A methionine on a surface loop marks the site where a helical minibinder of 63 residues meets the mannitol-specific phosphotransferase enzyme IIA component of Bacillus subtilis. Beside that loop runs a target helix bearing leucines and an isoleucine, and charged residues line the rim. Every structure and every change in binding described here is a prediction, and none has been measured.

The target sequence: MQVLAKENIKLNQTVSSKEEAIKLAGQTLIDNGYVTEDYISKMFEREETSSTFMGNFIAIPHGTEEAKSEVLHSGISIIQIPEGVEYGEGNTAKVVFGIAGKNNEHLDILSNIAIICSEEENIERLISAKSEEDLIAIFNEVN

The starting binder: MSRLEELMEELRDEFGERSEFNASLIEQIAEMFEEVEDEGDEEAAERFAERLLERLRERLRRQ

The binder lays its second helix across the target's Met54, Leu107 and Leu110, while its third helix covers the target's Ile115. Each mutant is made from the incumbent, the best design so far, and compared with it.

The first mutant has glutamine in place of Ser24, valine in place of Ile29 and arginine in place of Phe48. On the target, the serine touches Met54, the isoleucine Leu110, and the phenylalanine Leu107 and Ser111. Computed binding is about the same, and the starting design stays. Gln24 and Val29 keep the old partners, with the valine adding Leu107, but the binder shifts and Arg48 lies against the target's Asn103 and Asn104, hydrogen bonding to the backbone of the former. Polar gains may offset nonpolar losses.

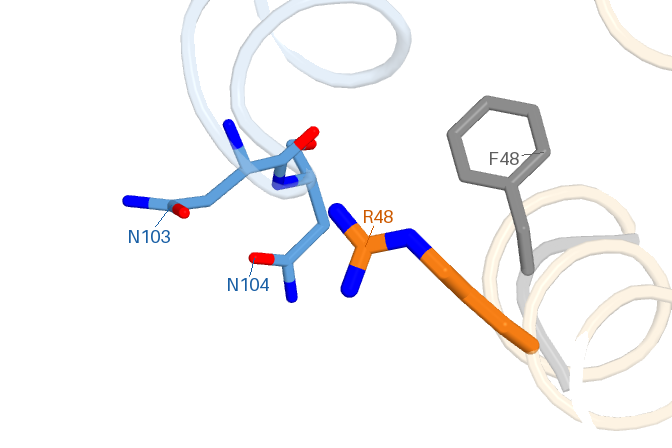
Arginine in place of Phe48 near the target's Asn103 and Asn104, with the old binder laid onto the new pose, the old side chain gray, the new one orange and target residues blue. Only one of the repeated predictions is pictured each time, with dashes for its possible hydrogen bonds; the text follows the consensus of the predictions, so the two can differ.

The second mutant combines valine in place of Ile29, alanine in place of Glu39 and valine in place of Glu58. Ile29 rests on the target's Leu110, Glu39 pairs with the target's Lys68 but lies close to its Glu65, and Glu58 has no lasting contact. Computed binding goes up sharply, and all three substitutions enter the incumbent. Val29 still meets Leu110, Ala39 rests against Glu65, and Val58 finds no steady partner. The binder's Ser24 and Gln28 also gain contacts along the methionine loop. Relief of repulsion between the glutamates is a plausible cause, although no substitution can be credited alone.

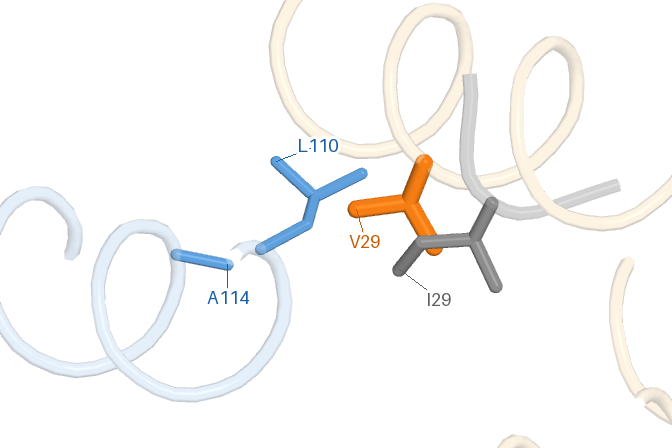
Valine in place of Ile29, with the target's Leu110 and Ala114.

Next comes phenylalanine in place of Val36, which sits against the target's His106 and Leu107. The substitution is expected to hurt badly and is dropped. Phe36 keeps Leu107 but trades His106 for the target's Asn104, and contacts along the methionine loop rearrange. The ring is probably too large for the space that valine fills.

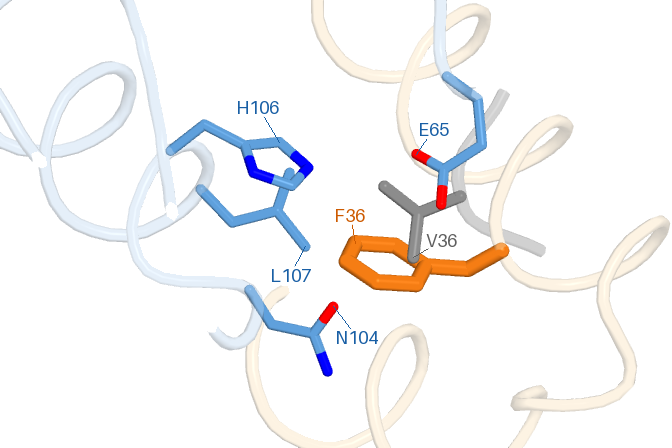
Phenylalanine in place of Val36, with the target's Glu65, Asn104, His106 and Leu107.

The fourth mutant puts isoleucine in place of Val36, at the same contact with His106 and Leu107. Computed binding goes down steeply, so valine stays. Ile36 loses both partners and touches only the target's Asn104. Isoleucine is branched and nonpolar like valine and just one carbon larger, which suggests a tight limit on size here.

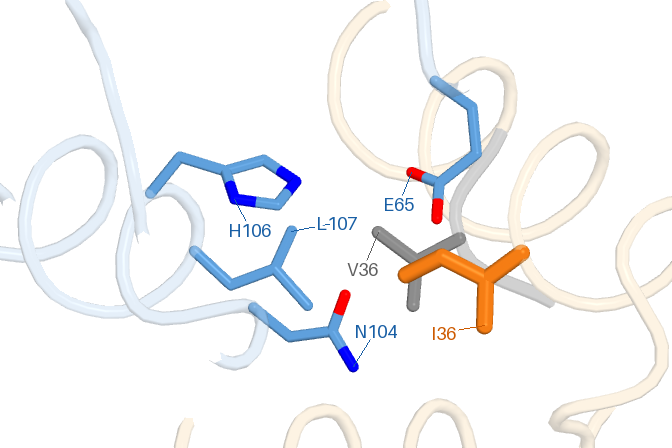
Isoleucine in place of Val36, with the target's Glu65, Asn104, His106 and Leu107.

The fifth mutant carries leucine in place of Phe15, asparagine in place of Phe21 and isoleucine in place of Met32. On the target, Phe15 touches Ser118; Phe21 covers Met54, Gly55, Asn56 and Cys117; and Met32 lies among His62, His106, Leu107 and Leu110. Predicted binding holds level, and the incumbent stands. Leu15 only grazes Ser118 and Ile32 keeps just His62 and Leu110, but Asn21 hydrogen bonds to the target's Glu120, and the binder's Arg18 pairs with the target's Glu119. These polar links may make up for the thinner packing.

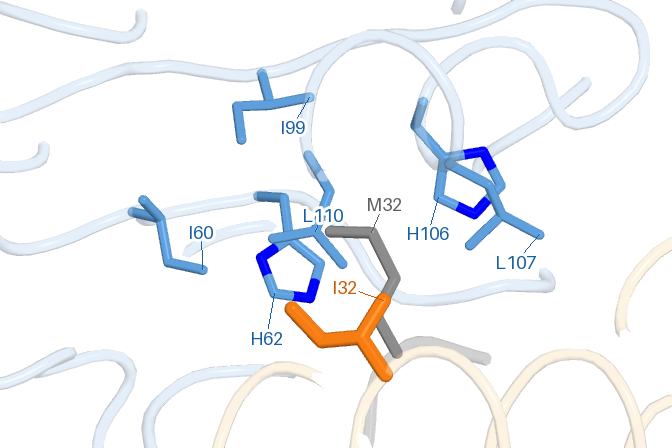
Isoleucine in place of Met32, with the target's Ile60, His62, Ile99, His106, Leu107 and Leu110.

Serine in place of Phe21, alanine in place of Phe33 and histidine in place of Arg59 make up the sixth mutant. Phe21 lies on the target's methionine loop and Cys117, Phe33 touches its Leu107, and Arg59 leans on its Ile115 while pairing with Glu119. There is little change in computed binding, and none of the three is kept. Ser21 hydrogen bonds to the target's Asn56, Ala33 hardly reaches Leu107, and His59 stays on Ile115 while hydrogen bonding to the target's Ser118 and Glu119. Neither phenyl ring appears indispensable, at least in this combination.

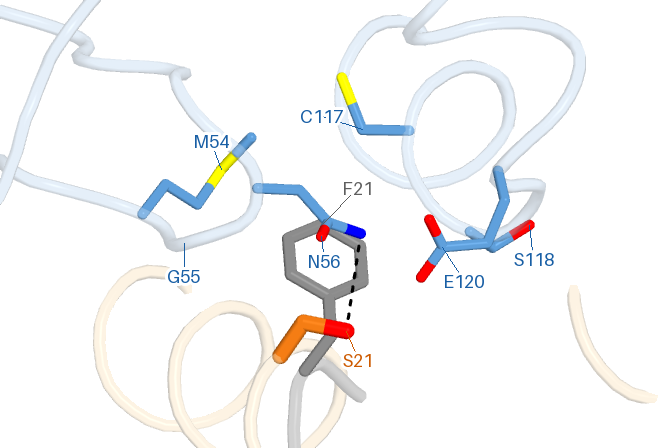
Serine in place of Phe21, with the target's Met54, Gly55, Asn56, Cys117, Ser118 and Glu120.

The seventh mutant has threonine in place of Gln28, whose amide hydrogen bonds to the target backbone at Ser51 and Phe53 as the side chain lies along Thr52, Phe53 and Met54. This is expected to hurt, and glutamine is retained. Thr28 touches the target's Met54 and Ile60 but makes neither hydrogen bond. Its hydroxyl probably sits too close to the binder helix to reach the loop backbone.

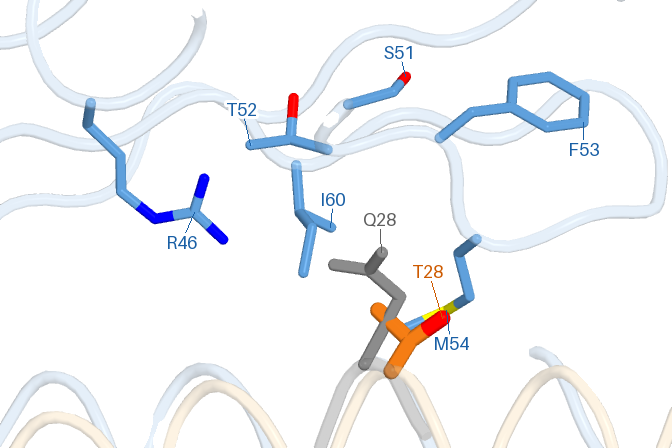
Threonine in place of Gln28, with the target's Arg46, Ser51 through Met54, and Ile60.

Glutamine in place of Ser24 now appears alone, replacing a residue that hydrogen bonds to the backbone of the target's Met54. Computed binding goes up slightly, and the mutant becomes the incumbent. Gln24 gives up the hydrogen bond and rests against Met54 instead. The longer side chain may cover a little more of the loop, a small benefit that other substitutions could have masked in the first mutant.

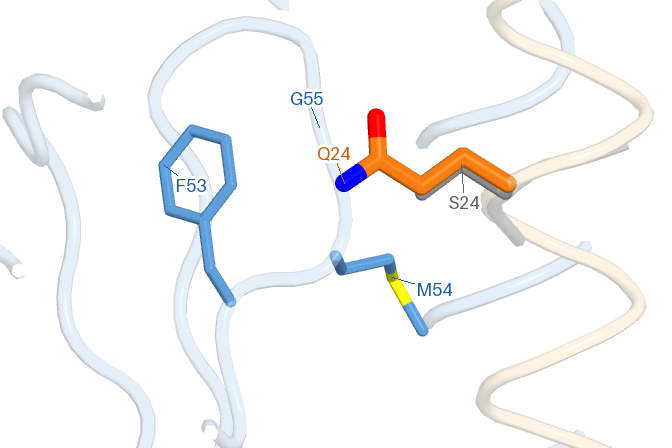
Glutamine in place of Ser24, with the target's Phe53, Met54 and Gly55.

The ninth mutant puts arginine in place of Phe21, which at this stage touches the target's Gly55, Asn56 and Cys117. The substitution is expected to help and is carried forward. Arg21 stays beside Asn56, hydrogen bonds to the target backbone at Ser118 and forms a salt bridge with the target's Glu120, while the binder's Gln24 slips off Met54. Length and positive charge together probably suit this acidic rim. The asparagine and serine tried earlier offer neither, though both came with other substitutions.

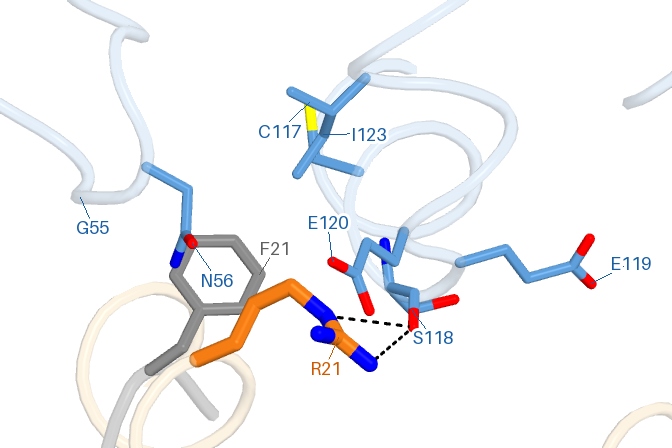
Arginine in place of Phe21, with the target's Gly55, Asn56, Cys117 through Glu120, and Ile123.

In the tenth mutant, aspartate stands in place of Glu35, which pairs with the target's Arg46 and lies near the like charge of its Glu65. Computed binding scarcely moves, and Glu35 remains. Asp35 keeps the salt bridge and is no longer close to Glu65, but the binder's Arg21 loses its bridge to Glu120 while gaining other contacts, and its Asp41 loses a hydrogen bond to the target's Asn104. Either acid seems able to serve Arg46.

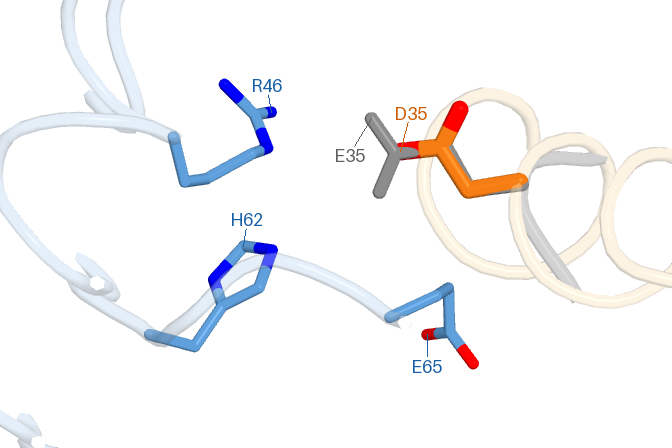
Aspartate in place of Glu35, with the target's Arg46, His62 and Glu65.

The next substitution is proline in place of Glu17, a residue of the binder's first helix with no steady hold on the target. Computed binding goes down, and the mutant is set aside. Pro17 has no steady partner either, and the small contact changes elsewhere do not explain the result. Proline lacks a backbone amide hydrogen and restricts the chain, so it may disturb the binder's own fold.

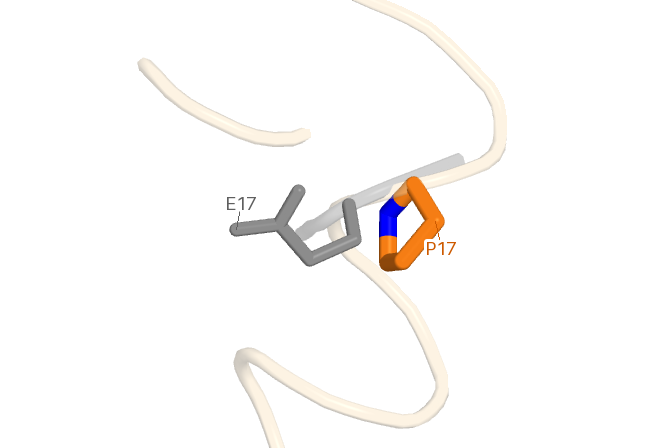
Proline in place of Glu17, with no target residue near enough to be drawn.

The twelfth mutant has asparagine in place of Gln28, the residue bonded to the target backbone at Ser51 and Phe53. The prediction is essentially unchanged, as is the incumbent. Asn28 keeps the hydrogen bond to Phe53 and the contact with the target's Met54, which the binder's Gln24 also regains. Set beside the threonine result, this suggests that a shorter side chain suffices if it still bonds to the loop backbone.

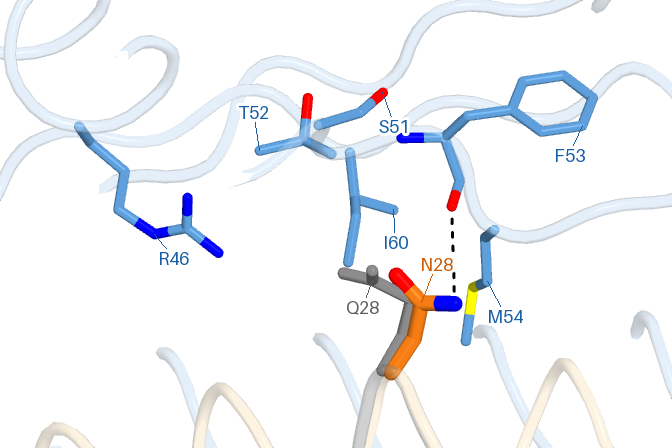
Asparagine in place of Gln28, with the target's Arg46, Ser51 through Met54, and Ile60.

Another mutant joins leucine in place of Phe15, alanine in place of Gln28 and aspartate in place of Glu31. On the target, Phe15 touches Ser118, Gln28 holds the loop backbone, and Glu31 pairs with Arg46 and hydrogen bonds to Ser50. Together the substitutions are expected to hurt, and they are discarded. Leu15 and Asp31 only brush the former partners, and Ala28 retains just the target's Met54. Loss of polar anchoring is a likely cause, but the cost cannot be divided among the three.

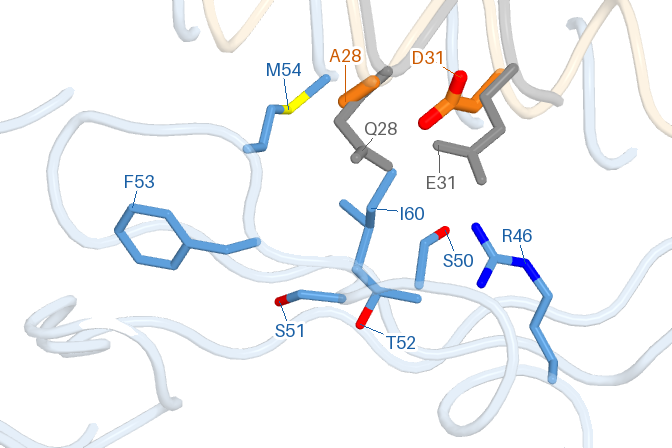
Alanine in place of Gln28 and aspartate in place of Glu31, with the target's Arg46, Ser50 through Met54, and Ile60.

The fourteenth mutant has methionine in place of Asn22, which makes only glancing contact with the target's Ser118. Computed binding stays about where it was, and the substitution is not adopted. Met22 settles against Ser118 as the binder's Phe15 and Leu25 lose touch with it, so the new contact may simply replace existing ones.

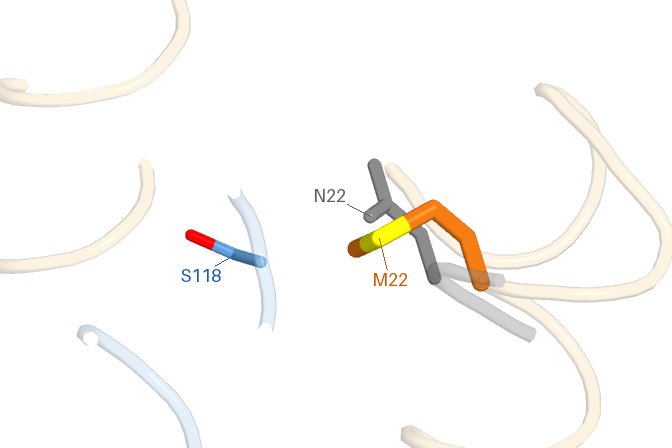
Methionine in place of Asn22, with the target's Ser118.

The best design overall is the ninth mutant, which differs from the start by Arg21, Gln24, Val29, Ala39 and Val58. Its computed binding is far better than that of the starting binder, and its interface is predicted with confidence.

Its sequence: MSRLEELMEELRDEFGERSERNAQLIEQVAEMFEEVEDAGDEEAAERFAERLLERLRVRLRRQ

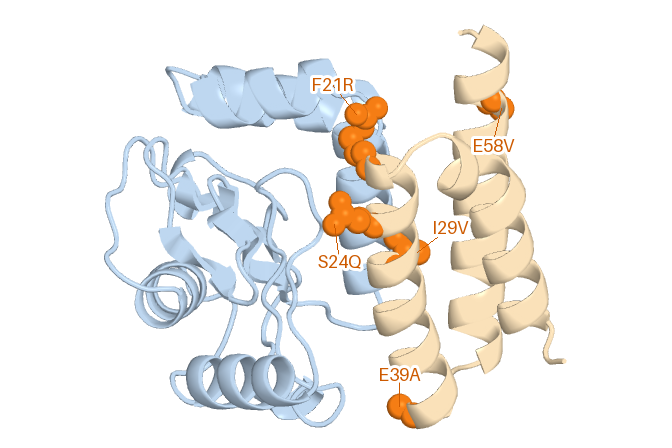
The whole final complex, with the target pale blue, the binder pale orange and the side chains that differ from the start as orange spheres.

Against this target, the predictions favor a binder whose second helix carries a closely fitted nonpolar center. Binder Leu25 lies on the target's Met54, while binder Val29, Met32 and Val36 cover the patch formed by His62, His106, Leu107 and Leu110. The third helix adds Leu52 and Leu56 over the target's Ile115. Along the methionine loop, the models favor an amide at binder position 28 that reaches the backbone and, slightly, glutamine at 24. At the rim they favor complementary charge: arginine at 21 toward the target's Glu120, acids at 31 and 35 toward its Arg46, and perhaps a small neutral residue at 39 beside its Glu65, though that substitution is never tested alone. They disfavor side chains at 28 that miss the loop backbone, proline at 17 and, most strongly, nonpolar side chains larger than valine at 36.